Interviewer: A histidine on a helix of this Acetobacteraceae lysozyme meets both CDR1 and CDR3 of our starting nanobody.

The target sequence is: MDTSHLAFALISHFEGCRLKPYRCPAGRWSIGYGATRLMDGSAVSQTTKPLTQSDADTLLRRNIATLNDQVAALTAGHALQPYQMAALISFSYNVGITGLKTSTLLRRLLMDDLQGAADEFLRWDKMHLADGSVMESPGLLRRREAERSMFLGQNARS

The starting nanobody is: QVQLVESGGGLVQPGGSLRLSCVDSRSLLVLANANWYRQAPGKERELVAALSFFGGTNYADSVKGRFTISRDNAKNTVYLQMRDLKPEDTAVYYCNLELVFLEEEDPWGQGTQVTVSS

Structure prediction before any mutation:
Amino acid sequence: MDTSHLAFALISHFEGCRLKPYRCPAGRWSIGYGATRLMDGSAVSQTTKPLTQSDADTLLRRNIATLNDQVAALTAGHALQPYQMAALISFSYNVGITGLKTSTLLRRLLMDDLQGAADEFLRWDKMHLADGSVMESPGLLRRREAERSMFLGQNARS
Amino acid sequence: QVQLVESGGGLVQPGGSLRLSCVDSRSLLVLANANWYRQAPGKERELVAALSFFGGTNYADSVKGRFTISRDNAKNTVYLQMRDLKPEDTAVYYCNLELVFLEEEDPWGQGTQVTVSS
Repeated sequence: MDTSHLAFALISHFEGCRLKPYRCPAGRWSIGYGATRLMDGSAVSQTTKPLTQSDADTLLRRNIATLNDQVAALTAGHALQPYQMAALISFSYNVGITGLKTSTLLRRLLMDDLQGAADEFLRWDKMHLADGSVMESPGLLRRREAERSMFLGQNARS
Repeated sequence: QVQLVESGGGLVQPGGSLRLSCVDSRSLLVLANANWYRQAPGKERELVAALSFFGGTNYADSVKGRFTISRDNAKNTVYLQMRDLKPEDTAVYYCNLELVFLEEEDPWGQGTQVTVSS
């Protein structure tokens, strides 16, 4: 199994794909599978030109490759399976690499507490809205549950 | 909204070969066990071939050695290669994905007809 294919499948499932610029719930301009920056590094804006589906897929694969390197650096010294890496990449894509870097999740993983690390995914179910408020999101919780299942290599239905 | 589309069915003579394809438009295949089922007129649907997320295969006794299940994750496609076809293989063939990491309904295709007749 290939880490990048697994991460692509998981992220694309939960992010969906919009080929025109849109506002995410946090108020940021986004495009494709929730990207806030284009291939050239420029920020997405209201005037950003629509992507083709191929452009959106390419952008996501580039972002996954970047996150793979960043997650690998943060987890150096720990041999992770491709599905464990993919779960961490999906998580970091959504919450940001700094979110993972400073998380209790990463700390427990580095202590070889894999079950404890897996359970920490579930704590990341809050949405930070554009007006500054914070709310629980059942949609984010479903995503965290899928990421936890993949990290553990377990069927979500057992 | 997830849709599986089977193709490759048709009319074939005994001893012939067909390759069925099942295309997954939403890239869920890589997160799933893949299955082929068939249903002949007046019979219950039966599992023909399975390919697990972790790579194991399983076949109905009636097709072992003649049928091969495979996948191409880059194309989001599951295949059923059928060789040495027999009249008793005549059925509608359905593909199905058993989602492993997602708590959502397992998608099914609408089926493709295979008819083995002289």

How should we read changes to this pair?

Designer: Every structure and binding effect here is a computed prediction, and none is measured. Numbering is sequential along each chain, with no antibody scheme, making that histidine target H13. Changes are always to the binder, and each round is compared with the baseline, the best design so far.

Interviewer: Start with F101Q in CDR3. What happens?

Designer: F101 rests against target S149, M150, G153 and Q154. The change is predicted to diminish binding sharply, leaving no reliable docking arrangement. Polar glutamine probably cannot replace the ring's broad nonpolar surface.

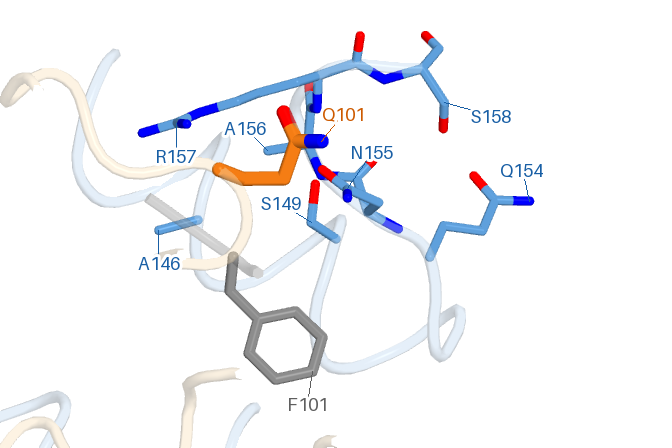
F101Q overlaid on the earlier pose, with the old side chain gray, the new one orange and target residues, including S149 and Q154, blue. These views use one predicted model apiece and draw its polar contacts as dashes; the description keeps to bonds found in a majority of the models.

Interviewer: What about L102W/E103F/E104V, further along CDR3?

Designer: L102 lies against target H13 and F14, E103 touches target A156, and E104 hydrogen-bonds to target H13 and, through its backbone, R157. Together the changes are predicted to diminish binding greatly. The binder's placement becomes uncertain, perhaps through crowding or loss of the H13 hydrogen bond.

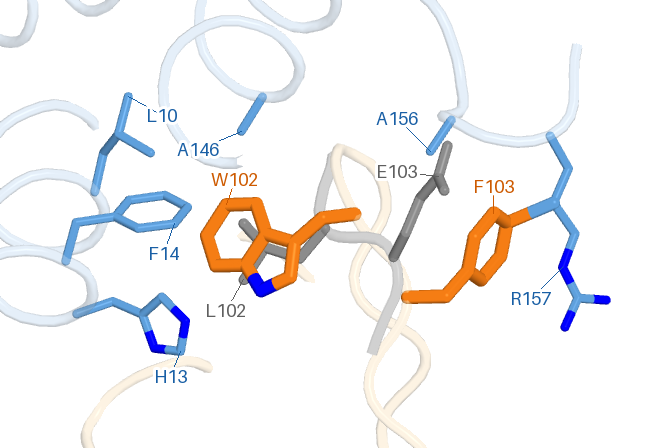
L102W/E103F near target H13, F14 and A156.

Interviewer: And A34M in CDR1?

Designer: A34 has no consistent contact with the target. Predicted binding is essentially unchanged, so alanine stays. Methionine finds no lasting contact either.

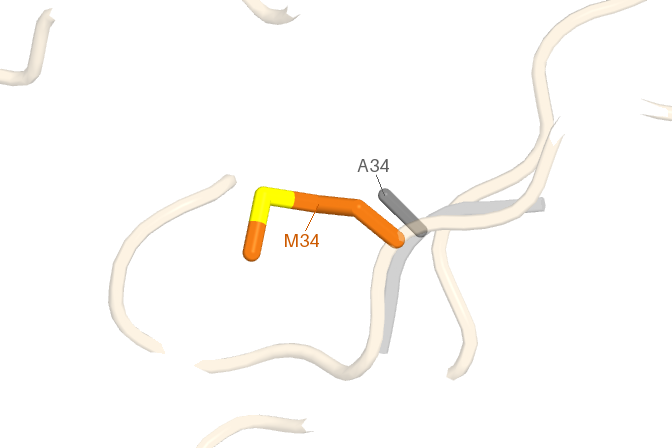
A34M, with no target residue close enough to draw.

Interviewer: How does L99W fare in CDR3?

Designer: L99 only grazes target N155 and R157. Tryptophan is predicted to boost binding and joins the baseline. It brushes the same residues just as lightly, so its own contacts don't explain the gain. Elsewhere, binder L28 gains packing against target A9, and binder E104 against target H13, suggesting that the larger ring helps position the loops.

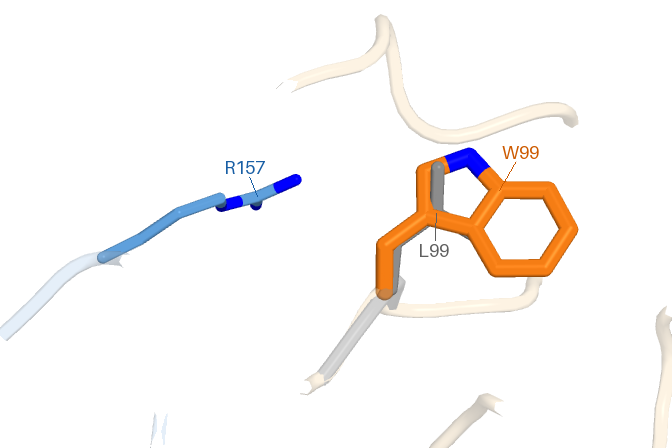
L99W beside target R157.

Interviewer: What does L28S do in CDR1?

Designer: L28 sits against target A9. With serine, the prediction is greatly diminished binding and no dependable pose. A small hydroxyl-bearing side chain likely covers that nonpolar spot on the helix poorly.

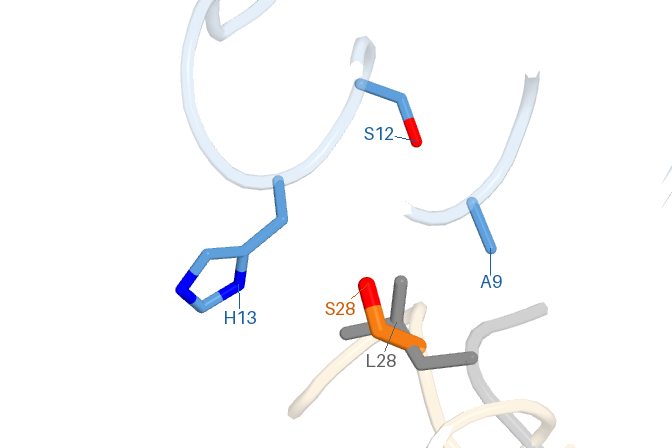
L28S near target A9, S12 and H13.

Interviewer: How about L31Y/F101L/D106H?

Designer: In CDR1, L31 touches target A9. In CDR3, F101 covers target S149 and M150, while D106 forms a salt bridge with target R157. This set is predicted to diminish binding severely, and no clear complex emerges. Altered packing and a lost negative charge could both contribute.

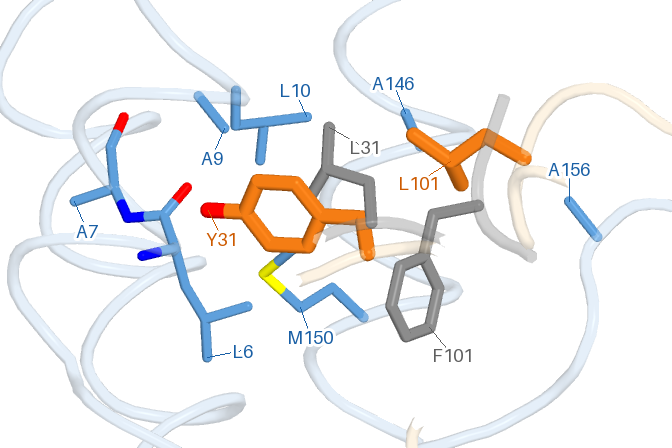
L31Y/F101L overlaid on the earlier pose, near target A9, L10 and M150.

Interviewer: And F54G/W99P/V100R?

Designer: F54 in CDR2 contacts target Y83 and G153, and W99 skims target N155 and R157. V100 leans on target N155 and shares a backbone hydrogen bond with target A156. Binding is predicted to diminish steeply, with the docking unresolved. Glycine removes a ring, proline restricts the backbone and arginine adds charge; any might be responsible.

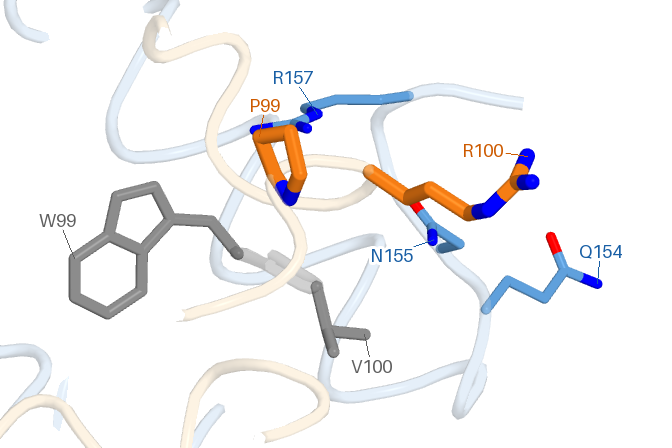
W99P/V100R overlaid on the earlier pose, near target Q154, N155 and R157.

Interviewer: What comes of L31M/F54M/F101L?

Designer: L31 meets target A9, F54 meets target Y83 and G153, and F101 meets target S149 and M150. The combination is predicted to diminish binding greatly, and the binder cannot be placed reliably. All the replacements are hydrophobic, so shape probably matters too, though this round cannot say at which position.

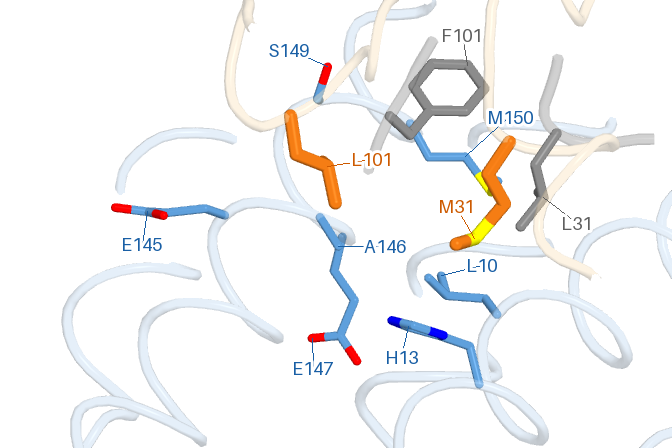
L31M/F101L near target L10, S149 and M150.

Interviewer: What happens with E103R?

Designer: E103 touches target R157 but lies near target E145, another negative charge. Arginine is predicted to boost binding and is carried forward alongside W99. It hydrogen-bonds to the backbone of target A156. That bond and relief from charge repulsion plausibly explain the improvement.

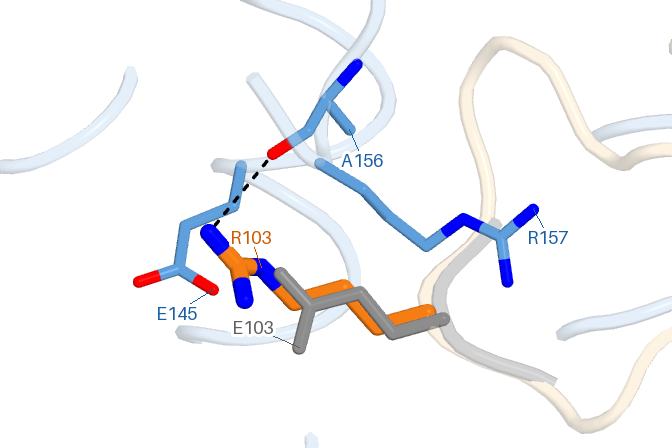
E103R with target E145, A156 and R157.

Interviewer: Where does L31P/F54I/D106Q lead?

Designer: L31 now rests on target A9 and L10, F54 on target Y83 and G153, and D106 pairs with target R157. These changes are predicted to diminish binding sharply, without a trustworthy pose. Proline may distort CDR1, isoleucine lacks a flat ring and glutamine cannot form a salt bridge, but their effects are inseparable here.

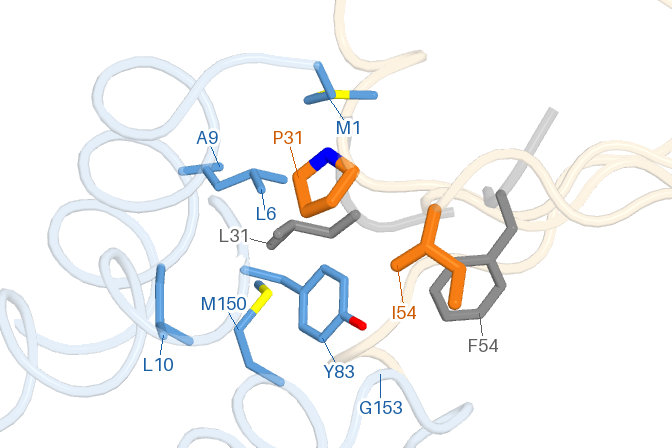
L31P/F54I near target A9, L10, Y83 and G153.

Interviewer: And V30I/A34L/V100F?

Designer: V30 in CDR1 contacts target H5 and L6, A34 has no stable target partner, and V100 makes its backbone hydrogen bond with target A156. The set is predicted to boost binding, so all three changes enter the baseline.

I30 additionally reaches target M1, while F100 keeps the backbone bond and lies against target Q154 and N155. L34 makes no consistent contact. Binder R103 gains packing with target A156, although packing is lost between binder F53 and target Y83, and between binder E104 and target H13. Larger side chains may fill the interface better, but no single change can take the credit.

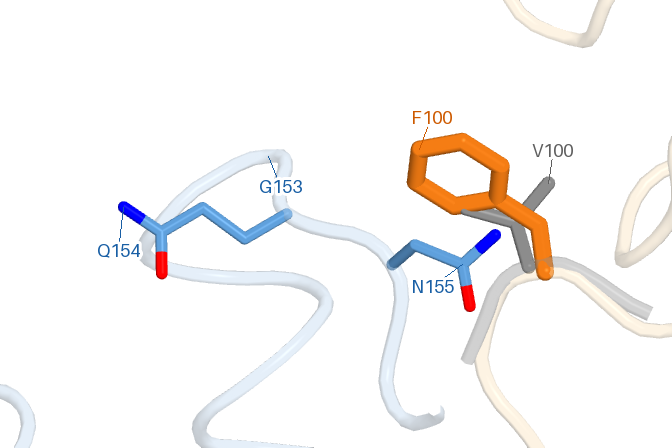
V100F beside target G153, Q154 and N155.

Interviewer: What about L31E?

Designer: L31 nestles against target A9 and L10. Glutamate is predicted to diminish binding drastically, and no convincing pose remains. Burying a charge against these nonpolar side chains would likely cost it its surrounding water without offering a partner.

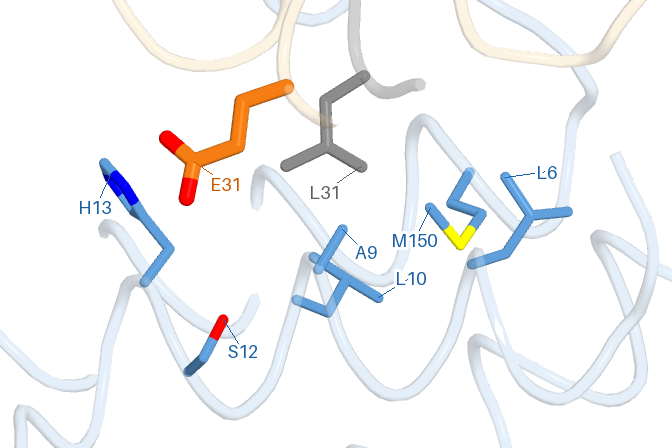
L31E near target L6, A9 and L10.

Interviewer: How does N33F fare in CDR1?

Designer: N33 only brushes target N155. Phenylalanine is predicted to diminish binding greatly and makes no persistent target contact. Binder R26 gains a hydrogen bond to the backbone of target S12, but binder L31, F53 and F54 lose their packing on target L10, L6 and G153, respectively. The ring may disturb the arrangement of the loops.

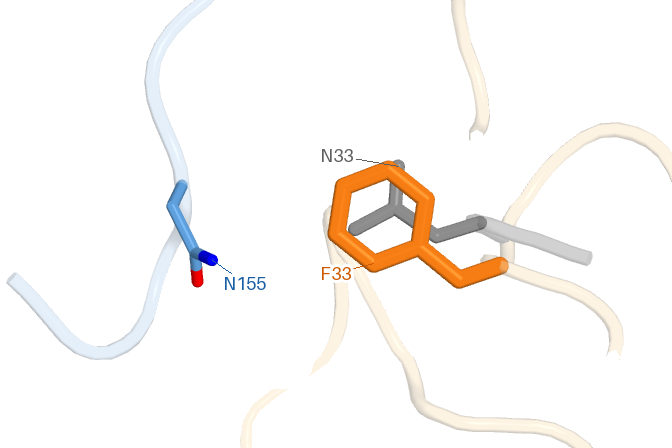
N33F near target N155.

Interviewer: And N33P?

Designer: The baseline still has N33 lightly touching target N155. Here too, binding is predicted to diminish greatly, this time with no settled pose. Both results suggest that asparagine supports the loop's shape in a way its slight target contact doesn't reveal.

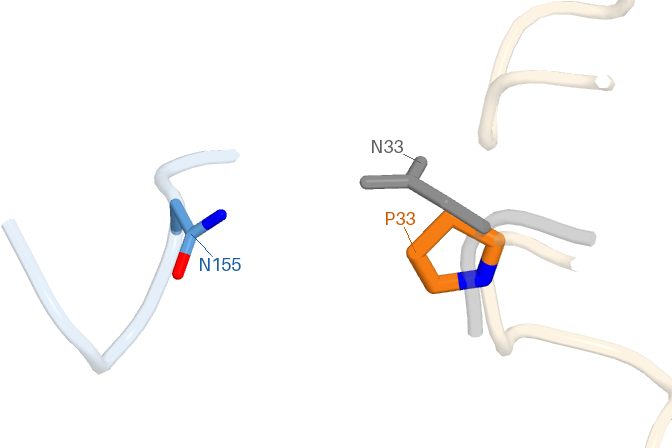
N33P overlaid on the earlier pose, near target N155.

Interviewer: What does L28I/F53W/F101Y do?

Designer: L28 contacts target A9 and H13, F53 in CDR2 contacts target M1 and L6, and F101 contacts target S149 and M150. The trio is predicted to diminish binding severely, leaving the docking uncertain. Each change is conservative, so at least one site may be sensitive to different branching, extra bulk or an added hydroxyl.

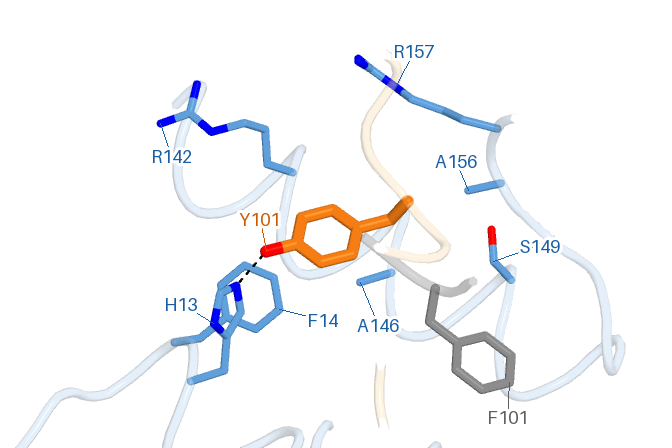
F101Y near target F14, A146 and S149.

Interviewer: Which design comes out best overall?

Designer: The one carrying V30I/A34L/L99W/V100F/E103R. Together these changes are predicted to boost binding greatly over the start, and the interface is modelled with confidence.

Its sequence is: QVQLVESGGGLVQPGGSLRLSCVDSRSLLILANLNWYRQAPGKERELVAALSFFGGTNYADSVKGRFTISRDNAKNTVYLQMRDLKPEDTAVYYCNLEWFFLREEDPWGQGTQVTVSS

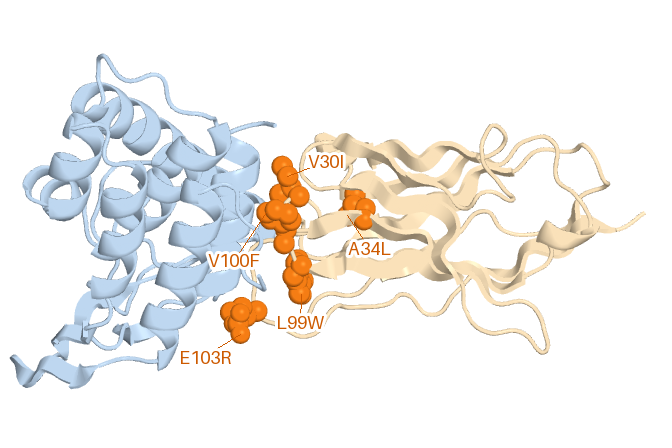
The whole final complex, with the target pale blue, the binder pale orange and side chains that differ from the start as orange spheres.

Interviewer: So what does this target want from a binder?

Designer: The predictions favor closely fitting hydrophobic side chains along the target's N-terminus and first helix: aliphatic L28, I30, L31 and L102, plus aromatic F53. Binder F54, F100 and F101 lay rings against target Y83 and the stretch from S149 to N155. Single changes support L28, L31 and F101 most directly; the others rest on contacts and combined changes.

Near the target's tail, the favored binder has a backbone hydrogen bond from position 100 to target A156, arginine at 103 and an acidic D106 facing target R157, while its E104 hydrogen-bonds to target H13. Binder W99 and N33 are also preferred despite their slight contact, possibly for loop support.

The predictions argue against serine at binder position 28, glutamate at 31, glutamine at 101, a negative charge near target E145, and phenylalanine or proline at 33. They also caution against swapping several packing residues at once, even for chemically similar ones.